A phenylalanine on a helix of the target lies among several binder side chains, with a tyrosine one turn away. The target is the transcription antitermination protein NusB from Veillonella, and the binder is a helical miniprotein of 74 residues. All structures and changes in binding described here are predictions, not measurements.

Target sequence: MVTKRNRREARQYAFQMLYANEFHTNQNDVQFPEGNIHKAMDKAYANSIIEGVLSNVEAIDATLQPFCKSRKVANLDKVDRSILRIAVWEMTNKVEPLEPSIAINEAIQLAKEFGSDASYKLINAILDAYNKSK

Starting binder: QELENLEVEDLSPEQRKEWKRKIREGLIAFMQNYPKRTGSTDPEEILKDAETLMKIAQTFPAGQQIKFLDQFRN

Predicted complex (target, then binder):
């Protein structure tokens, strides 16, 4: 169980923005009217994930690459890649690193909601291998 | 516009017709622009990402779904 529902909603929002960013040409953010789409979410946490991932994409992808076997991170499914990036950021950021077991569980929840039937198994395998290598 | 913060279930019949039309237009544009943005013309990849995008959009109120999808028109 996550520590707060507000942070689970913040991860959902951060995932939605990072995934949508895969299809943008000029902006990192989706434009929304004033006010909150996820009224209960922890906005500061959501923004910290989005900014942290986007500012560190190259380092995060380099961290993931050894555990993706023969596939390039650039060739992973965009949903799976976005979830993996969030999980690595959450486990490794210098401000408030998340316990690996919690970060992996939250990644699996995102995968079950937004991914394919195979997504959560792939994501679990990659993040578990990364966590064991540390 | 006036759909912006309404839930889909609260739309009038005329608002629902307009919402459906704009959602359809946004999804068609996304699929048409997919090769330009991703380098792929694979129909299965296009449909998969369109379904995912719609699943994401459905977490927003009706008008915000439209605005979310409008970002992918170009």
């Amino acid at each position: 169980m996550v520590t707060k529902r507000n942070r689970r909603e913040a991860r959902q929002y951060a995932f939605q923005m990072l995934y949508a960013n895969e299809f943008h040409t000029n902006q990192n953010d989706v434009q929304f009217p004033e006010g909150n789409i996820h009224k209960a979410m922890d906005k500061a946490y959501a923004n910290s994930i989005i900014e942290g991932v986007l500012s560190n994409v190259e380092a995060i992808d380099a961290t993931l690459q050894p555990f993706c076997k023969s596939r390039k991170v650039a060739n992973l499914d965009k949903v799976d890649r976005s979830i993996l990036r969030i999980a690595v950021w959450e486990m490794t950021n210098k401000v408030e690193p998340l316990e690996p077991s919690i970060a992996i569980n939250e990644a699996i929840q995102l995968a079950k909601e937004f991914g394919s039937d195979a997504s959560y198994k792939l994501i679990n395998a990659i993040l578990d291998a990364y966590n064991k290598s540390k | 516009q006036e759909l912006e913060n309404l839930e889909v279930e609260d739309l009038s019949p005329e608002q629902r017709k307009e919402w459906k039309r704009k959602i359809r237009e946004g999804l068609i544009a996304f699929m048409q622009n997919y090769p330009k943005r991703t380098g792929s013309t694979d129909p299965e990849e296009i449909l998969k990402d369109a379904e995912t995008l719609m699943k994401i959009a459905q977490t927003f109120p009706a008008g915000q779904q439209i605005k979310f999808l409008d970002q992918f028109r170009n």

That phenylalanine is the target's F23, and the tyrosine is Y19. The binder's first helix meets F23 through F30, Y34, R37 and T38. Its second helix runs over Y19 and forms salt bridges from K48 and D49 to the target's D77 and K78. Its third helix lies against the target's A20, H24, V30 and P33.

## Round 1: Y34E + F68S

Here Y34E + F68S lowers predicted binding sharply, and the starting design stays. Binder Y34, in the first helix, rests on the target's F23, while F68, in the third, covers A20 and V30. Replacing these rings with a carboxylate and a small hydroxyl side chain leaves no reliable model of the complex. The loss of nonpolar surface is a likely cause, though neither change is tested alone.

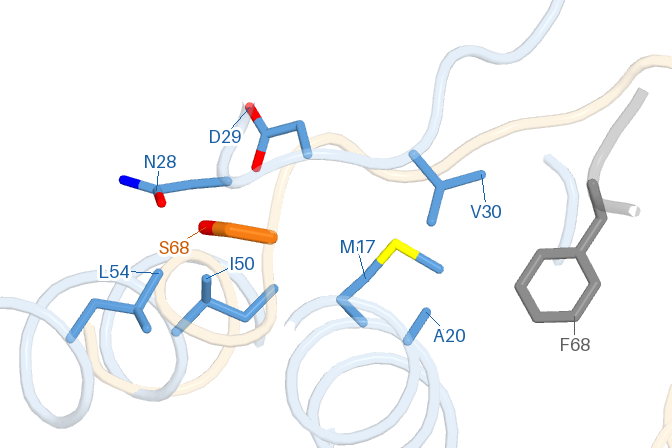
F68S, with the variant laid onto the earlier pose near target M17, A20 and V30; the old side chain is gray, the new one orange and the target's residues blue. Here and below, any dashes link polar atoms that lie close in one sampled model; some don't hold up in repeat predictions, and the text doesn't count them.

## Round 2: L53F

Following L53F, predicted binding is essentially unaltered, and the change is not kept. The leucine, in the binder's second helix, touches the target's Y19. Phenylalanine also reaches A20 and F23, but binder F72 loses its contact with A20. The larger ring may simply take over surface that its neighbor already covered.

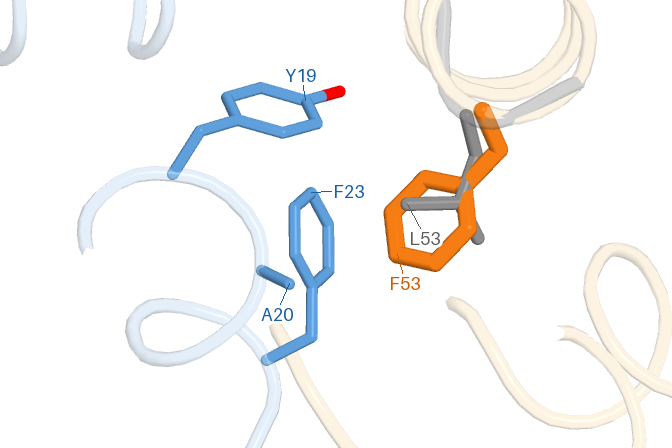
L53F beside target Y19, A20 and F23.

## Round 3: F68L

F68L is expected to leave binding about as it is, so phenylalanine stays. Leucine gives up the ring's contacts with the target's A20 and V30 and only grazes M17. That so little follows suggests that F68 contributes modestly in this design, or that a smaller hydrophobic residue can substitute for it.

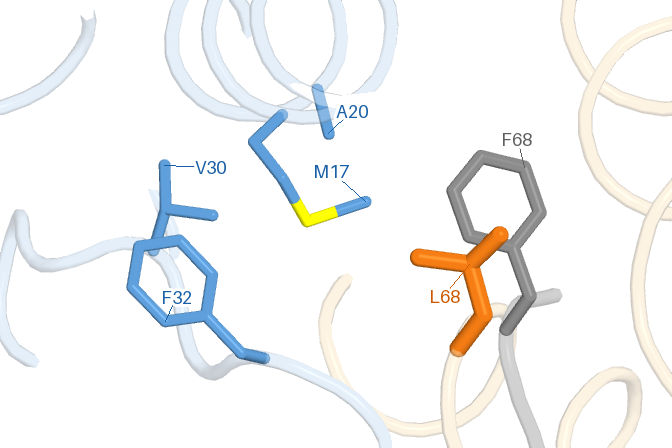
F68L near target M17, A20, V30 and F32.

## Round 4: Q71Y

Checked computationally, Q71Y looks like an upgrade and becomes the best design so far. The glutamine, in the binder's third helix, lies against the target's H24 and hydrogen bonds to both that residue and the backbone of Q31. Tyrosine retains the H24 interactions and gives up the Q31 bond, while its ring reaches A20 and F32. Elsewhere, binder K55 loses contact with the target's F114. The gain plausibly comes from placing a less polar side chain against nonpolar surface.

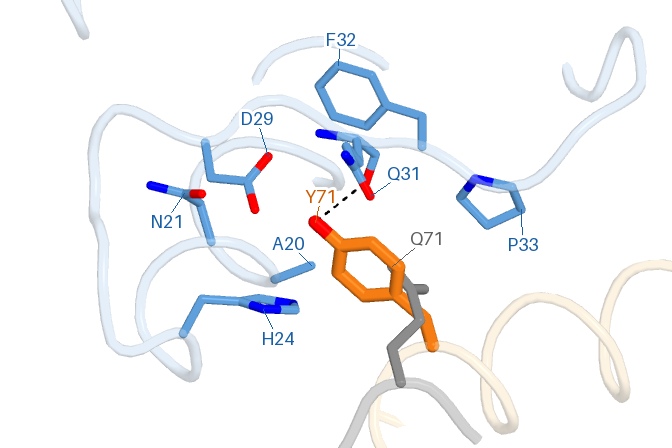
Q71Y among target A20, H24, Q31 and F32.

## Round 5: T52V + F68W

With T52V + F68W, the binder likely ranks above the best design so far, and both changes are carried forward. In the second helix, valine touches the same target residues as threonine, Y19 and V79, but offers them a methyl group in place of a hydroxyl. Binder F68, which in the current model lies on the target's P33, becomes a tryptophan resting on A20 and F32.

Binder Y71 also gains contact with the target's V30, while R37 loses its hydrogen bond to the backbone of F23. Both changes could bury more nonpolar surface, and the credit cannot be divided between them.

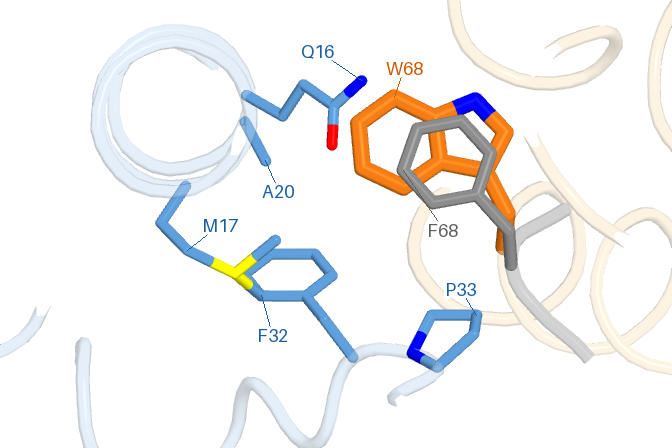
F68W near target Q16, M17, A20, F32 and P33.

## Round 6: E7G

Here E7G keeps predicted binding steady and is not adopted. Position 7 lies in a loop near the binder's N-terminus, and neither glutamate nor glycine makes lasting contact with the target. Removing a charge outside the interface appears to matter little.

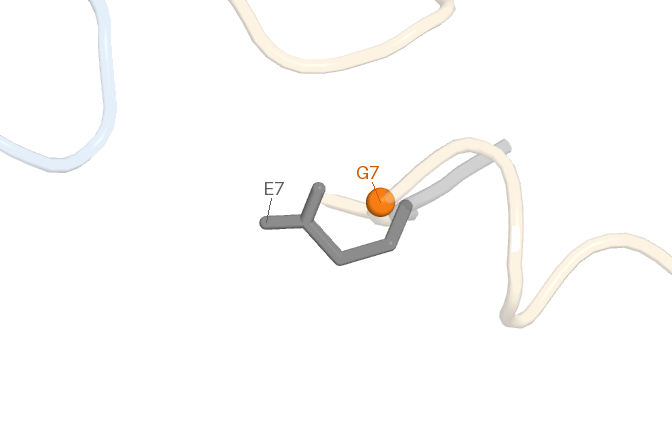
E7G, with no target residue close enough to be drawn.

## Round 7: Q64H

Following Q64H, modelled binding is much the same, and glutamine stays. In the current design this third-helix residue rests on the target's P33 and hydrogen bonds to the backbone of G35. Histidine keeps only the proline contact. Meanwhile the target's F32 gains binder F60 as a partner and loses Y71. The G35 bond seems dispensable, perhaps because water can replace it.

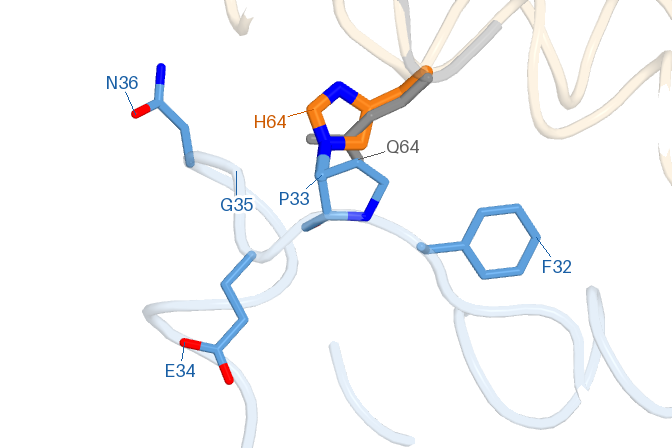
Q64H beside target F32, P33 and G35.

## Round 8: F30Y + F60R

F30Y + F60R is expected to weaken binding greatly, and the pair is dropped. Binder F30, in the first helix, packs against the target's F23, whereas tyrosine hardly reaches it. F60, in the loop between the second and third helices, lies on the target's Q16 and H38. Arginine replaces that packing with a hydrogen bond to Q16, and binder Y71 loses the target's F32.

Both changes add polarity where a plain aromatic ring was packed. The new hydrogen bond apparently does not compensate, although either change could be responsible for the loss.

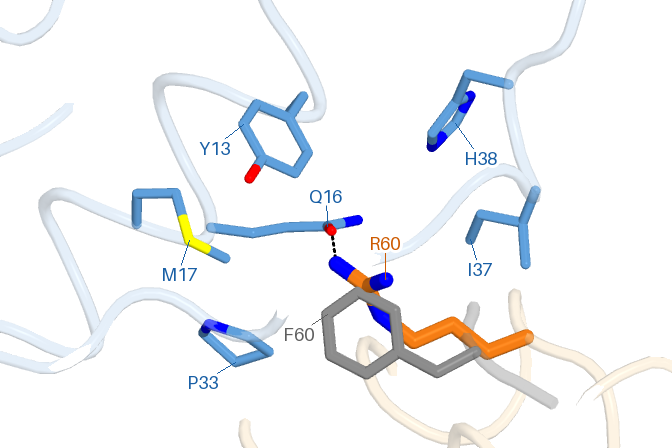
F60R near target Q16, P33, I37 and H38.

## Round 9: Y71F

Checked computationally, Y71F makes little difference, so tyrosine remains. Binder Y71 currently lies against the target's H24, V30, Q31 and F32. Phenylalanine keeps V30 and Q31 and exchanges the others for P33. The hydroxyl therefore seems unnecessary, which fits the idea that position 71 works mainly through nonpolar packing.

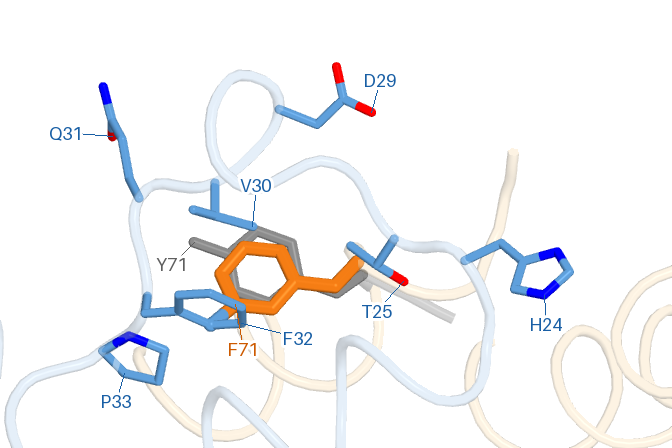
Y71F among target H24, V30, Q31, F32 and P33.

## Round 10: F30W + K55P

With F30W + K55P, the binder likely ranks far below the best design so far, and neither change is kept. Before the changes, binder F30 sits on the target's F23, and K55 only brushes E113, F114 and G115. Afterward, no dependable bound arrangement emerges.

Proline lacks the backbone NH that a helix uses for hydrogen bonding, so it may distort the second helix even though the lysine contributes little contact. Tryptophan may also be too bulky beside F23. This round cannot distinguish the two explanations.

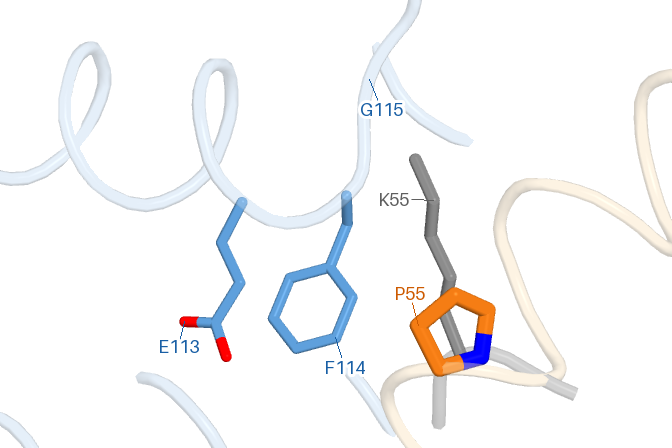
K55P, with the variant laid onto the earlier pose beside target E113, F114 and G115.

## Round 11: F30E + F60L

Here F30E + F60L lowers predicted binding steeply and is set aside. The binder loses the ring that meets the target's F23 and the ring that meets Q16 and H38, and the model can no longer place it with confidence. Glutamate is a poor chemical match for a phenyl ring, and leucine may cover too little at position 60. Every variant at position 30 has fared badly, but always alongside another change, so its own importance remains an inference.

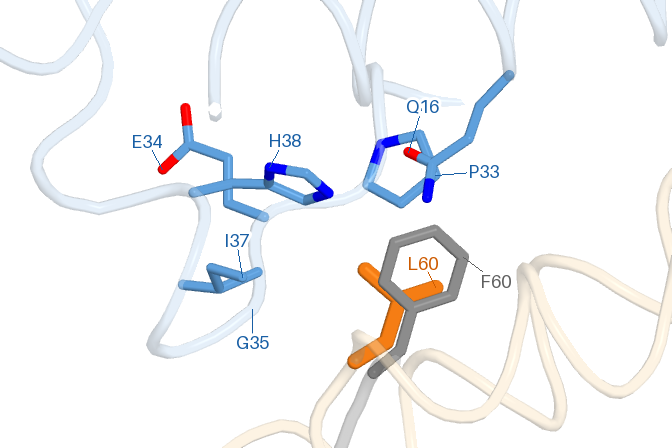
F60L near target Q16, P33, I37 and H38.

## Round 12: Y71L

Following Y71L, predicted binding is enhanced, giving a new best design so far. Leucine leaves the target's H24, Q31 and F32, keeps V30 and picks up T25. Its neighbors gain as well: binder R37 now hydrogen bonds to the backbone of the target's F23 and H24, and F72 reaches T25.

Since tyrosine, phenylalanine and leucine all serve at position 71, nonpolar character seems more important than aromaticity. The smaller leucine may additionally let this target loop settle closer to R37 and F72. A side chain can thus help while touching less of the target itself.

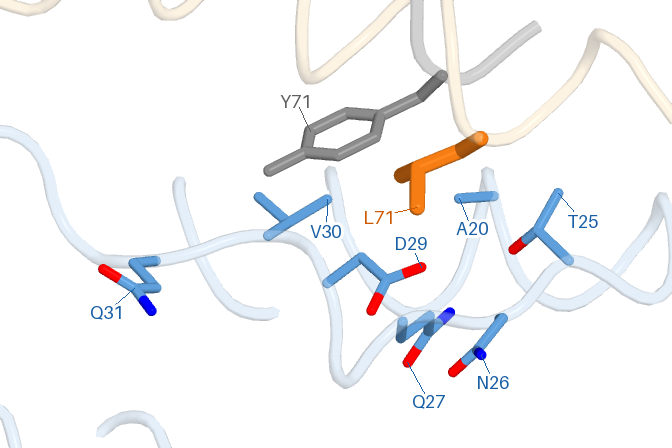
Y71L near target A20, T25, V30 and Q31.

## Round 13: P61M

P61M is expected to weaken binding severely, and proline stays. Binder P61 lies in the loop leading into the third helix, against the target's P33. With methionine, the prediction yields no convincing complex. Methionine is also nonpolar, so the likelier loss is proline's compact shape and backbone rigidity, which may hold the turn and position the helix beyond it.

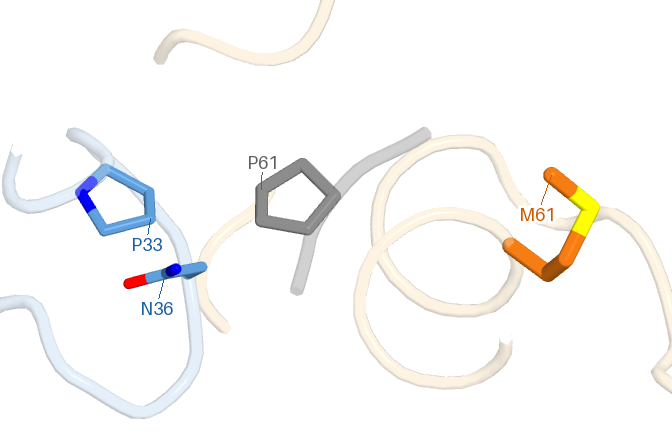
P61M, with the variant laid onto the earlier pose near target P33 and N36.

## Round 14: Q64V

Checked computationally, Q64V looks neutral and is not carried forward. Binder Q64 touches the target's P33, and valine touches the adjacent F32 instead. Together with the histidine result, this suggests that position 64 accepts quite different side chains without much gain or loss.

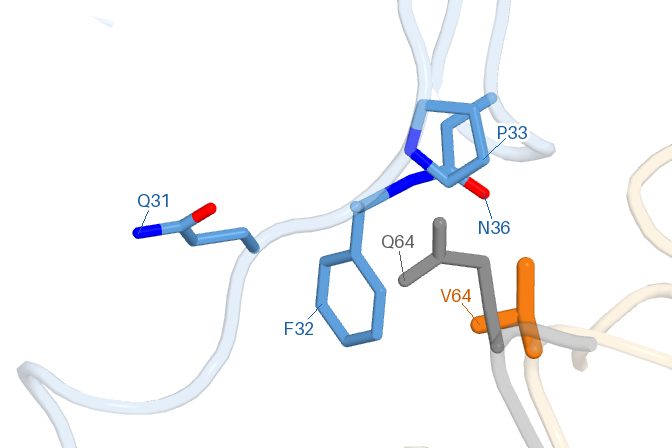
Q64V beside target F32 and P33.

## Round 15: E4D + T59E

With E4D + T59E, the binder likely ranks far below the best design so far, and the pair is discarded. Binder E4, in the N-terminal loop, only skims the target's Q31. T59, in the second helix, hydrogen bonds to Q16 and packs against F114. Neither new residue holds a consistent contact, and the binder adopts a different pose.

T59E is the more plausible cause, since it puts a longer, charged side chain where a short one meets both a polar and an aromatic partner. It is not tested alone, however.

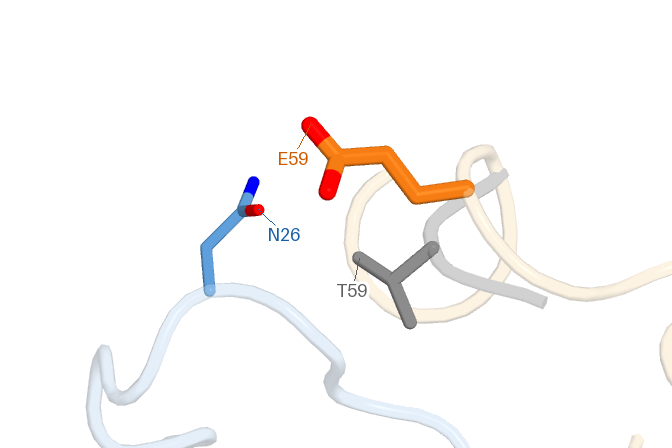
T59E near target N26, with the old binder laid onto the new pose.

## Round 16: E7K

Here E7K leaves predicted binding about level, and glutamate is retained. Like the residue it replaces, lysine finds no stable partner on the target. Binder position 7 tolerates a negative charge, a positive charge or no side chain, as expected of a loop residue outside the interface.

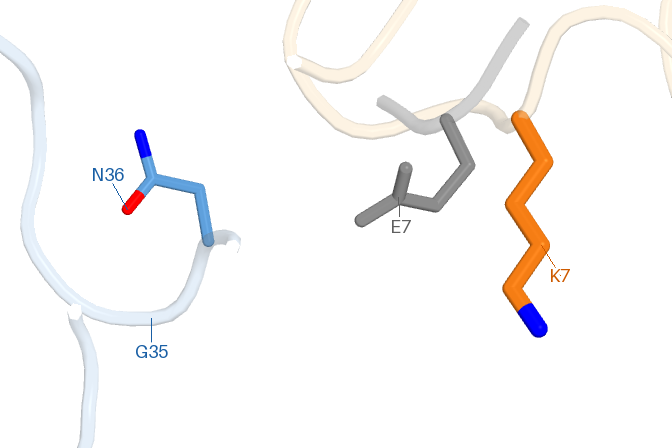
E7K, with target G35 and N36 nearby.

## Round 17: W68F + L71Q

Following W68F + L71Q, predicted binding is greatly reduced, and the pair is not kept. These changes restore the starting residues in the third helix. Binder W68 covers the target's Q16, M17 and A20, whereas phenylalanine lies on A20, F32 and P33. Glutamine at 71 trades leucine's packing on T25 and V30 for contacts and hydrogen bonds with H24 and Q31.

Binder R37 loses its bond to the backbone of the target's H24, and F72 shifts from T25 to H24. V52 is still present, so it evidently cannot sustain the improvement alone. Positions 68 and 71 matter as a pair, though their separate shares are unresolved here.

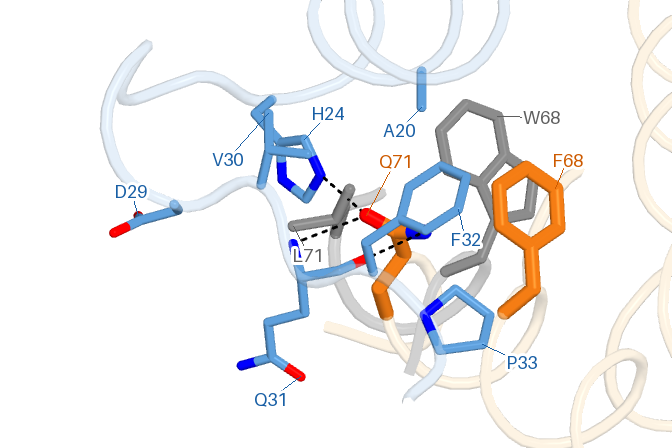
L71Q + W68F among target A20, H24, V30, Q31, F32 and P33.

## The final design

The best design overall comes from round 12 and differs from the start by T52V + F68W + Q71L. It is predicted to bind far better than the starting binder, and its interface is modelled with confidence.

Final binder: QELENLEVEDLSPEQRKEWKRKIREGLIAFMQNYPKRTGSTDPEEILKDAEVLMKIAQTFPAGQQIKWLDLFRN

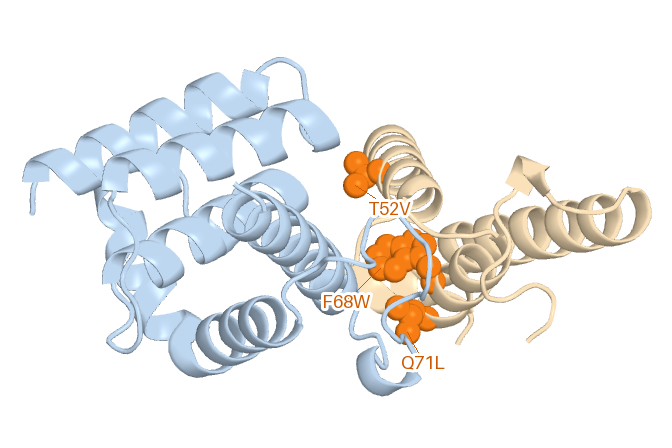
The whole final complex, with the target pale blue, the binder pale orange and the side chains that differ from the start shown as orange spheres.

## What this target wants

The predictions favor a binder that encloses the target's F23 and Y19. Aromatic residues at binder positions 30, 34 and 72 surround F23, while V52 and I56 cover Y19. Polar groups complete this core: binder R37 bonds to the target's backbone at F23 and H24, D49 to Y19 and K78, K48 to D77, and the short T59 to Q16.

The clearest single-change gains come at binder position 71, where a nonpolar side chain is preferred, leucine most of all, against the target's T25 and V30. Tryptophan at 68, over Q16, M17 and A20, is favored in combination with valine at 52. In the binder's loop, the predictions support keeping F60 and especially P61 against the target's P33. Positions 7 and 64 are permissive, and extra bulk at 53 brings no predicted benefit.

The models argue against replacing P61 and, with the caution that these changes come in pairs, against putting proline into the second helix, a charge at 59, or polar and charged residues in place of the interface rings. On this surface they favor close nonpolar fit over hydrogen bonds gained at its expense.